The target is an ArsR family transcriptional regulator from a Candidatus Woesearchaeota archaeon.

Target sequence: MSEKNAFLDVLGYNPQAKILDVLITGRRLEYSATGIIRAADIGRATFYKIFPHLLKQSLILLTKKIGNIQLYTINQKNPTVQHLIKLHGQILKGILEQHKQTEIETPETEQIIA

Starting binder: QETIEELVREFRRFFKIFKKTLGYSESEEVQRSPPFKENLIYYFLELKGNYSEKEIDELAKKIAEELEKIEAKQ

Predicted starting complex, target first:
Amino acid sequence: MSEKNAFLDVLGYNPQAKILDVLITGRRLEYSATGIIRAADIGRATFYKIFPHLLKQSLILLTKKIGNIQLYTINQKNPTVQHLIKLHGQILKGILEQHKQTEIETPETEQIIA
Amino acid sequence: QETIEELVREFRRFFKIFKKTLGYSESEEVQRSPPFKENLIYYFLELKGNYSEKEIDELAKKIAEELEKIEAKQ
Repeated sequence: MSEKNAFLDVLGYNPQAKILDVLITGRRLEYSATGIIRAADIGRATFYKIFPHLLKQSLILLTKKIGNIQLYTINQKNPTVQHLIKLHGQILKGILEQHKQTEIETPETEQIIA
Repeated sequence: QETIEELVREFRRFFKIFKKTLGYSESEEVQRSPPFKENLIYYFLELKGNYSEKEIDELAKKIAEELEKIEAKQ
């Protein structure tokens, strides 16, 4: 059973895509490893097999250390990341446009769904 | 020219759609936190594409302030 996620529908429901989705969505934030694991909803062992590879590819940056905690963010200066962010934004725009069309055809349903 | 009130309304709609269609796994407490909301306000403004970076900084602050006022009433 898969959860609906428009970015993962395009890239696949795999751990690496889940990590990228979290970090691109929250690209103005800094995440600990535990924070990424929880937000991406992936196994801890799987995370530690994948994450060093993402760091070596310069897709993710270590931004700071606070005591023993290391914080990370997506590397927005990397051209590959810039294209991934554009793709993520384009997919989201498509979903937002769909909801505009549905709202026109189904007025005032927001109160019922809330 | 959109008003702050219009932008806040559009952002609240954006946030509802984001939660339903992107399956973001963060807890509700984190999703409602000021840093996470501010991050999403920036994303929302960037997707609109009508604003410079300076304008986005100014608008994001105003939108965040108005959202805090709305939540304080509840």

Nothing here is measured: every structure and every effect on binding is a prediction.

## Variant 1

Does Arg13→Phe/Leu22→Met send binding up, down, or leave it flat?

Prediction: Up. In the binder's first helix, Phe13 gives up arginine's hydrogen bond to the backbone of target His99 and lies against His99, Lys100 and Glu103. In the following loop, Met22 keeps leucine's contacts with target Asn5, Ala6 and Leu92 and adds His88. Broader packing may explain the gain, though the pose also shifts. This variant becomes the current lead.

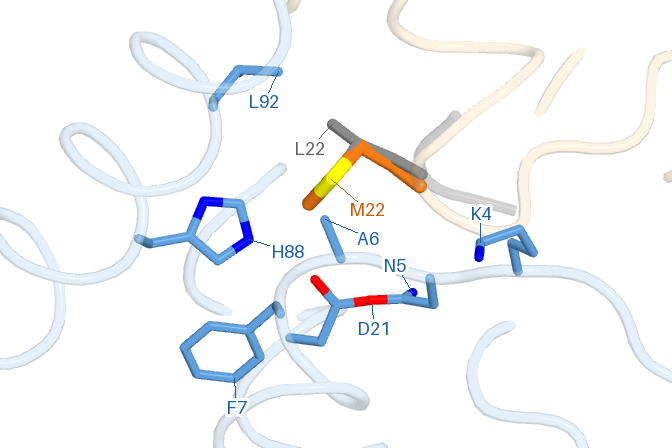
Leu22→Met, old side chain gray and new orange, with target residues including Ala6, His88 and Leu92 in blue. Each close-up shows one of several predicted models, with close polar atoms joined by dashes; some don't hold up in repeat predictions, and the text doesn't count them.

## Variant 2

Is the effect of Phe13→Gln/Tyr43→Trp on affinity positive, negative, or null?

Prediction: Strongly negative. Gln13 trades the ring's packing for a hydrogen bond to target Glu103. Trp43, in the binder's third helix, still touches target His88 and Leu92 but loses tyrosine's hydrogen bonds to His88 and the Gly89 backbone. The pose shifts, and either substitution could be responsible.

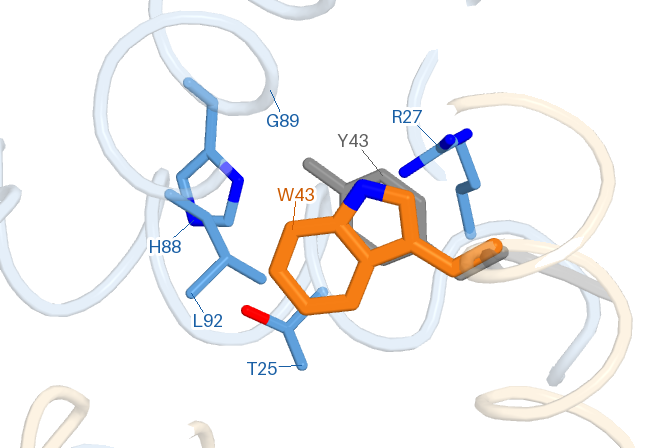
Tyr43→Trp near target His88, Gly89 and Leu92.

## Variant 3

Is Phe36→Thr/Leu47→Ile a stronger binder than the current lead?

Prediction: No, weaker. Both sites are in the third helix. Thr36 loses phenylalanine's contact with target Thr25, while Ile47 meets the same Gly89, Leu92 and Lys93 as leucine. The lost ring may matter, as may the β-branched side chains, which suit helices less well.

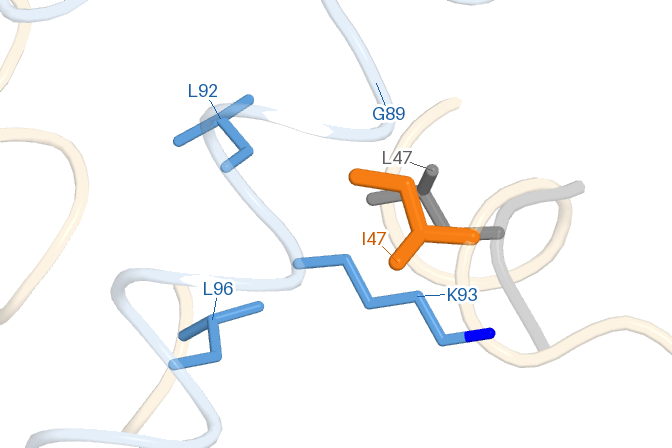
Leu47→Ile beside target Gly89, Leu92 and Lys93.

## Variant 4

If we make Glu6→Lys/Tyr43→Asn, do we lose affinity?

Prediction: No, it stays about the same. Binder position 6 makes no lasting contact either way. Asn43 leaves target His88, Gly89 and Leu92 but hydrogen-bonds to Arg27 and the Thr25 backbone, and binder Asn39 gains contacts with the same target loop. These may compensate for the missing ring. The current lead stays.

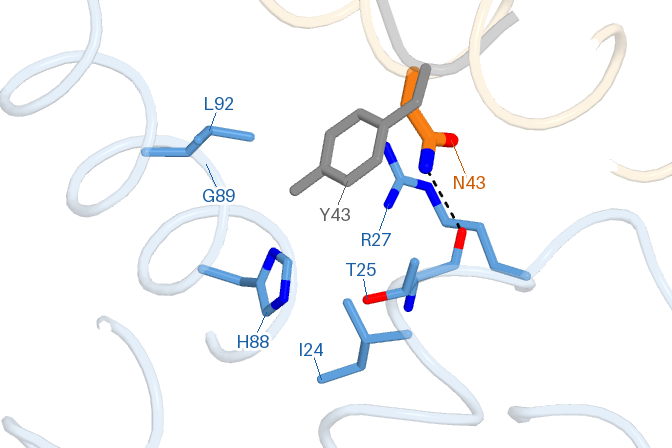
Tyr43→Asn with target Thr25, Arg27 and His88.

## Variant 5

Would Ile17→Val/Tyr24→Gly be preferred over the current lead for engaging the target?

Prediction: Yes, it binds better. Val17, in the first helix, keeps isoleucine's packing against target Leu96 and His99. Loop residue Tyr24 has no stable contact in the current lead, and glycine only grazes target Glu3 and Ala39. A more flexible loop may allow the accompanying shift in pose, in which binder Asn39 gains a hydrogen bond to the target's Arg28 backbone. Both substitutions carry forward.

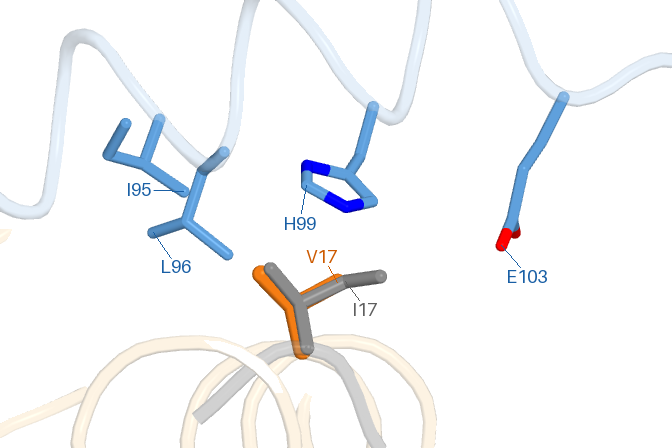
Ile17→Val against target Leu96 and His99.

## Variant 6

Up, down, or flat: how does Phe18→Asn/Gly23→Glu affect binding?

Prediction: Sharply down. Asn18, in the first helix, still touches target Thr25, but Glu23 loses the loop glycine's backbone hydrogen bonds to target Lys4 and Asn5. The pose shifts, and binder Val17 leaves target Leu96 and His99. The loop may need a shape that glycine adopts more easily.

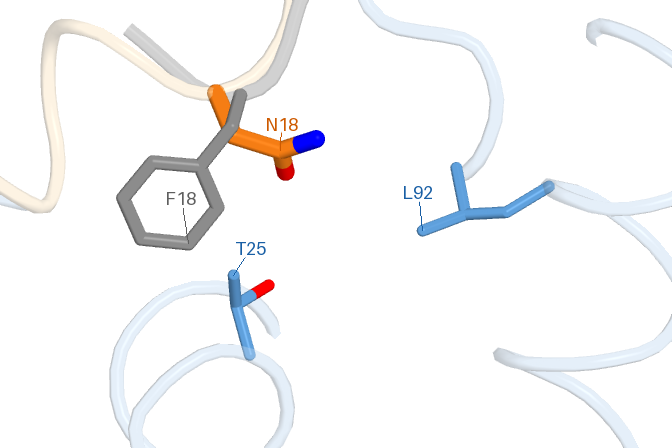
Phe18→Asn near target Thr25 and Leu92, with the old binder overlaid on the new pose.

## Variant 7

Does Gly24→Asn/Leu47→His have a positive, negative, or null effect on affinity?

Prediction: Negative. Asn24 only brushes the target. His47 exchanges leucine's contact with target Leu92 for Leu96, and binder Tyr43 loses its hold on Gly89. A polar ring may fit this largely nonpolar patch less well.

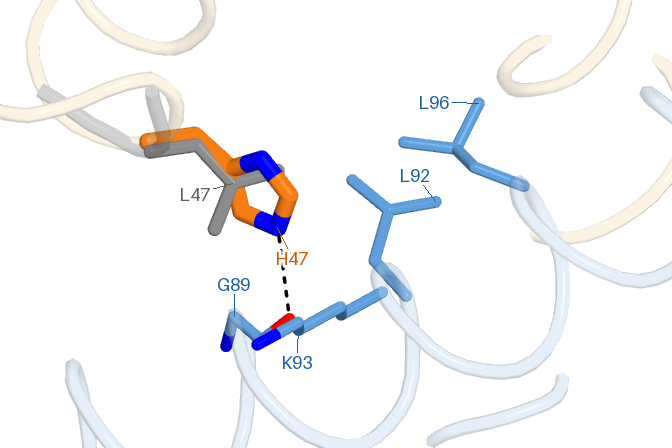
Leu47→His among target Gly89, Leu92, Lys93 and Leu96.

## Variant 8

Does Phe36→His/Tyr43→Phe bind more strongly than the current lead?

Prediction: No, far more weakly. His36 rests against target Leu29, which phenylalanine only skims. Phe43 still packs against target Arg27, His88 and Leu92, but without the hydroxyl it cannot hydrogen-bond to His88 or Gly89. That loss is a plausible cause, though His36 may contribute.

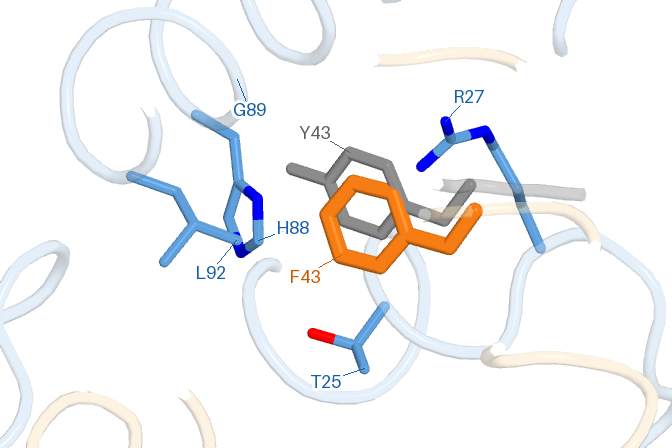
Tyr43→Phe with target Arg27, His88, Gly89 and Leu92.

## Variant 9

Do we lose affinity with Phe14→Met/Phe18→Asn?

Prediction: Yes, it falls steeply. Met14 still meets target Leu92 and Leu96, while Asn18 leaves Thr25 and hydrogen-bonds to the Ala6 backbone. The binder adopts a different pose, suggesting that one or both of these first-helix rings help seat it.

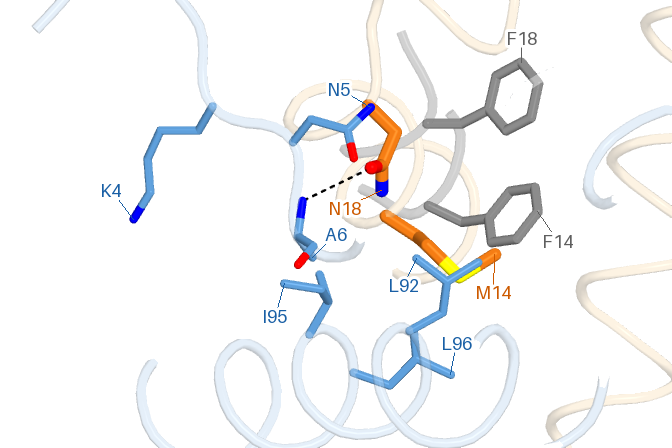
Phe14→Met/Phe18→Asn near target Ala6, Leu92 and Leu96, with the old binder overlaid on the new pose.

## Variant 10

Would Gly24→Tyr/Tyr42→Pro be preferred over the current lead?

Prediction: No, the current lead binds better. The restored Tyr24 hardly reaches the target, and Pro42 touches target Arg28 as tyrosine does. The contacts do not explain the drop, but proline may strain the third helix, and the loop may miss its glycine.

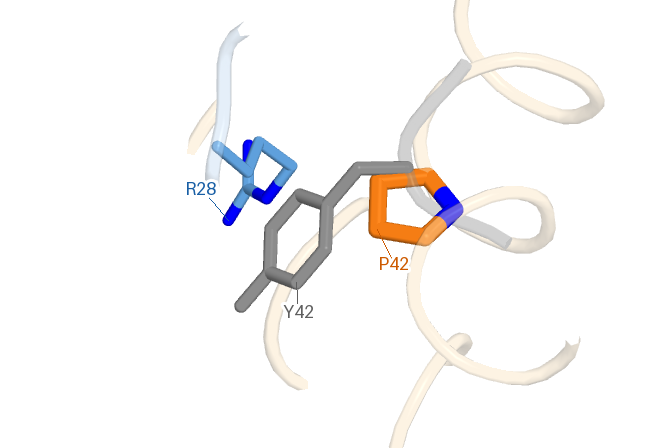
Tyr42→Pro beside target Arg28.

## Variant 11

Does binding go up, down, or stay flat with Pro35→Ala/Tyr43→His?

Prediction: Down. Binder position 35 only grazes target Leu29 either way. His43 leaves target His88, Gly89 and Leu92 to hydrogen-bond with Arg27 and the Thr25 backbone, and binder Met22 loses Leu92. Asn43 makes similar bonds at no predicted cost, so the switch in partners alone does not explain this result.

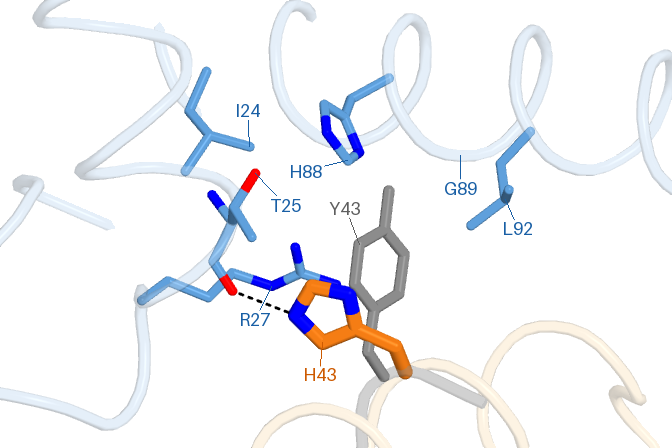
Tyr43→His with target Thr25, Arg27 and His88.

## Variant 12

Is the effect of Lys20→Arg/Tyr43→Asp positive, negative, or null?

Prediction: Strongly negative for affinity. Lys20, in the first helix, has only glancing contacts, whereas arginine forms a salt bridge with target Glu110. Asp43 pairs with target Arg27 and Arg28 but abandons His88, Gly89 and Leu92, and binder Met22 also loses Leu92. Charge pairs apparently fail to repay the lost packing and hydrogen bonds.

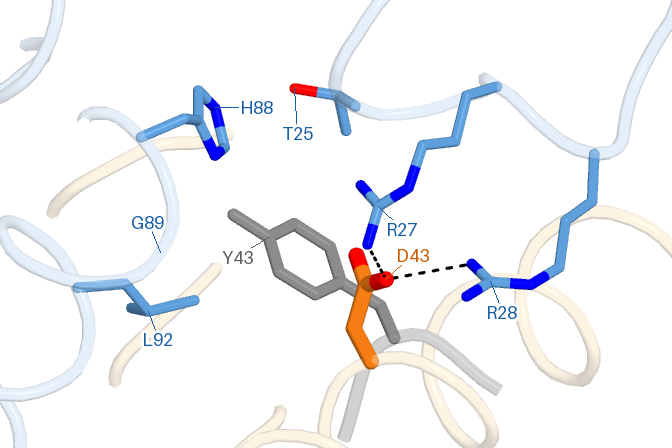
Tyr43→Asp with target Arg27, Arg28 and His88.

## Variant 13

Is Lys16→Tyr/Leu47→Glu a stronger binder than the current lead?

Prediction: No, weaker. Tyr16, in the first helix, forfeits lysine's salt bridge with target Glu103. Glu47 keeps target Gly89 but loses Leu92 and forms no salt bridge with Lys93. Either loss could account for the decline.

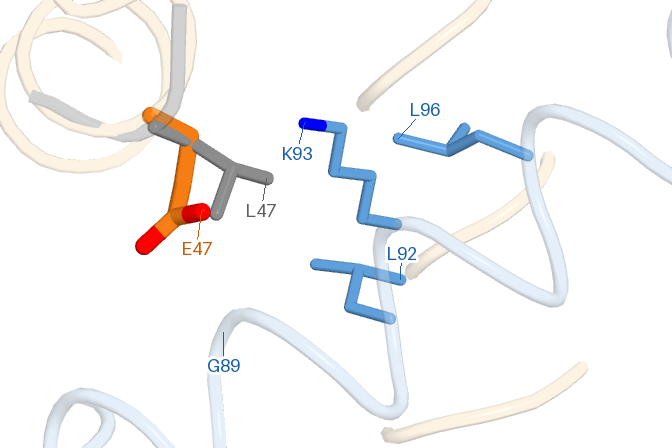
Leu47→Glu near target Gly89, Leu92 and Lys93.

## Variant 14

If we make Phe13→Leu/Leu40→Val, does affinity fall?

Prediction: Yes, a great deal. Leu13 loses the ring's packing against target His99 and Lys100 and only skims Glu103. Val40, in the third helix, loses leucine's faint contact with target Thr25. The larger change is at position 13, suggesting that hydrophobicity without the ring's reach is insufficient.

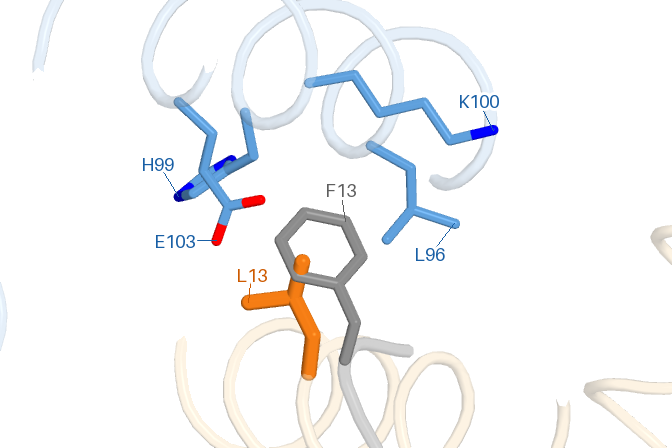
Phe13→Leu near target His99, Lys100 and Glu103.

## Variant 15

Would Tyr42→Phe/Leu47→Tyr engage the target better than the current lead?

Prediction: No, the current lead binds far better. Phe42 retains the contact with target Arg28. Tyr47 moves off target Gly89 and Leu92 to lie on Lys93 and Leu96, while binder Met22 loses Leu92 and Tyr43 loses Gly89. The bulky ring at 47 probably disturbs the neighboring packing.

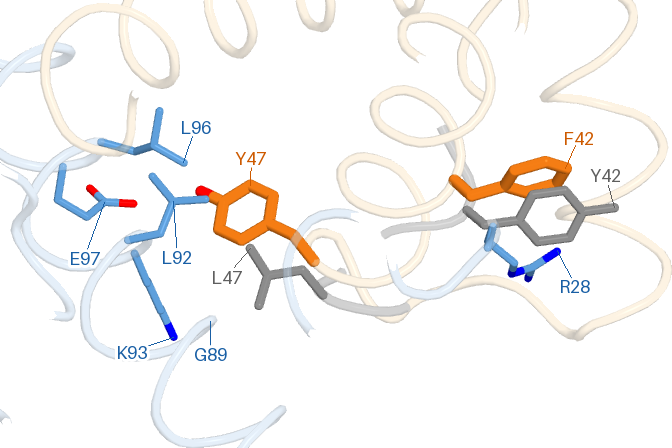
Tyr42→Phe/Leu47→Tyr with target Arg28, Leu92, Lys93 and Leu96.

## Variant 16

Up, down, or flat: what does Leu40→Met/Ile56→Met do to binding?

Prediction: Up. Met40 packs against target Thr25, which leucine only brushes. In the fourth helix, Met56 just reaches target Arg28, where isoleucine has no lasting contact, and nearby binder Glu53 gains a salt bridge to that arginine. Methionine's length and flexibility may help at either site, although binder Tyr43 loses its bond to target Gly89. This becomes the current lead.

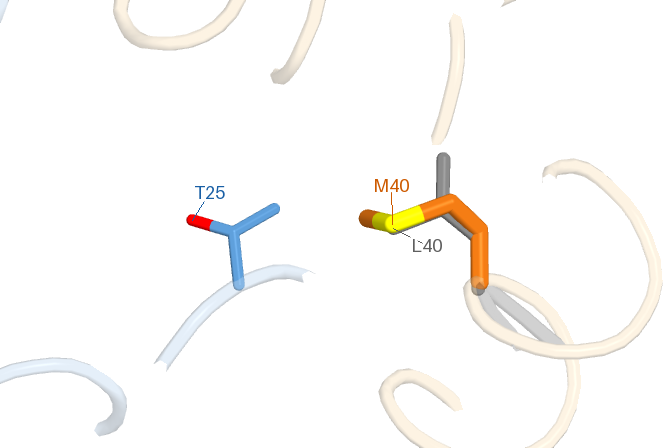
Leu40→Met beside target Thr25.

## Variant 17

Is Met40→Phe/Tyr43→Trp positive, negative, or null for affinity?

Prediction: Strongly negative. Phe40 still meets target Thr25, but Trp43 loses Thr25, Gly89 and the hydrogen bond to His88. Binder Glu46 and Glu53 both lose their salt bridges to target Arg28. The larger rings may crowd this region.

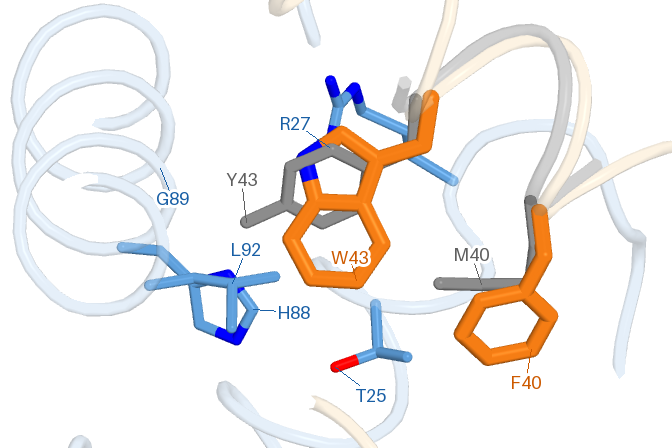
Met40→Phe/Tyr43→Trp with target Thr25, Arg27 and His88.

## Variant 18

Does Tyr43→Phe/Glu53→Tyr bind more strongly than the current lead?

Prediction: No, more weakly. Phe43 still touches target His88 and Leu92 but loses Thr25, Arg27, Gly89 and the His88 hydrogen bond. Tyr53 gives up the salt bridge to target Arg28, and binder Glu46 loses its own. The hydroxyl and the charge may both matter.

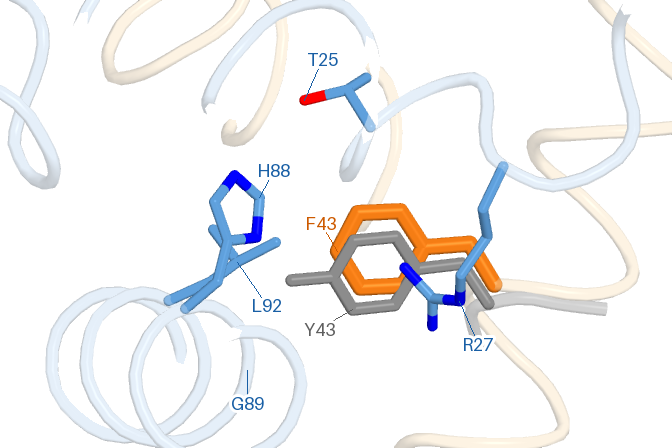
Tyr43→Phe with target Thr25, Arg27, His88 and Leu92.

## What the target wants

The best design is variant 16, with a confidently modelled interface and far better predicted binding than the start. It carries Arg13→Phe/Ile17→Val/Leu22→Met/Tyr24→Gly/Leu40→Met/Ile56→Met.

Final binder: QETIEELVREFRFFFKVFKKTMGGSESEEVQRSPPFKENMIYYFLELKGNYSEKEMDELAKKIAEELEKIEAKQ

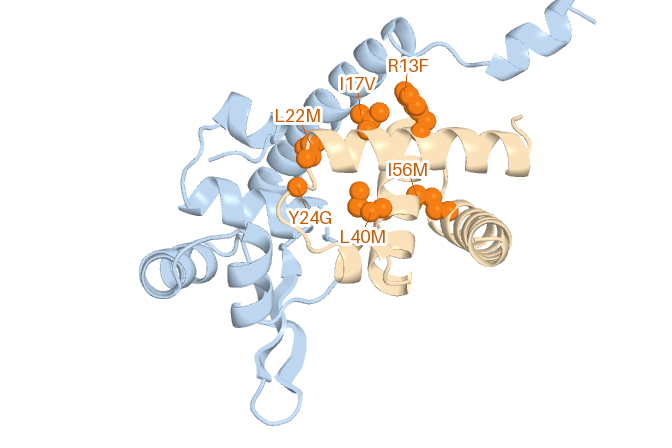
The final complex, target pale blue and binder pale orange, with side chains that differ from the start as orange spheres.

Substitutions come in pairs throughout, so individual preferences are inferences. Along the target helix running from His88 to Lys100, the predictions favor nonpolar packing: rings at binder positions 13 and 14, valine at 17, methionine at 22 and leucine at 47. In the binder's loop, they favor glycine at 23 and 24, with the backbone at 21 and 22 hydrogen-bonding to target Ala6 and Asn5.

Around target Thr25 to Arg28, they favor Phe18 and Met40 for packing, Asn39 for hydrogen bonds to the backbone, and Glu46 and Glu53 for salt bridges with the arginines. Binder Tyr43 links this region to target His88 with its ring and hydroxyl; of the replacements tried, only asparagine holds predicted binding level.

The predictions disfavor variants with glutamine or leucine at 13, asparagine at 18, proline at 42, the other rings tried or aspartate at 43, and β-branched, charged or aromatic residues at 47.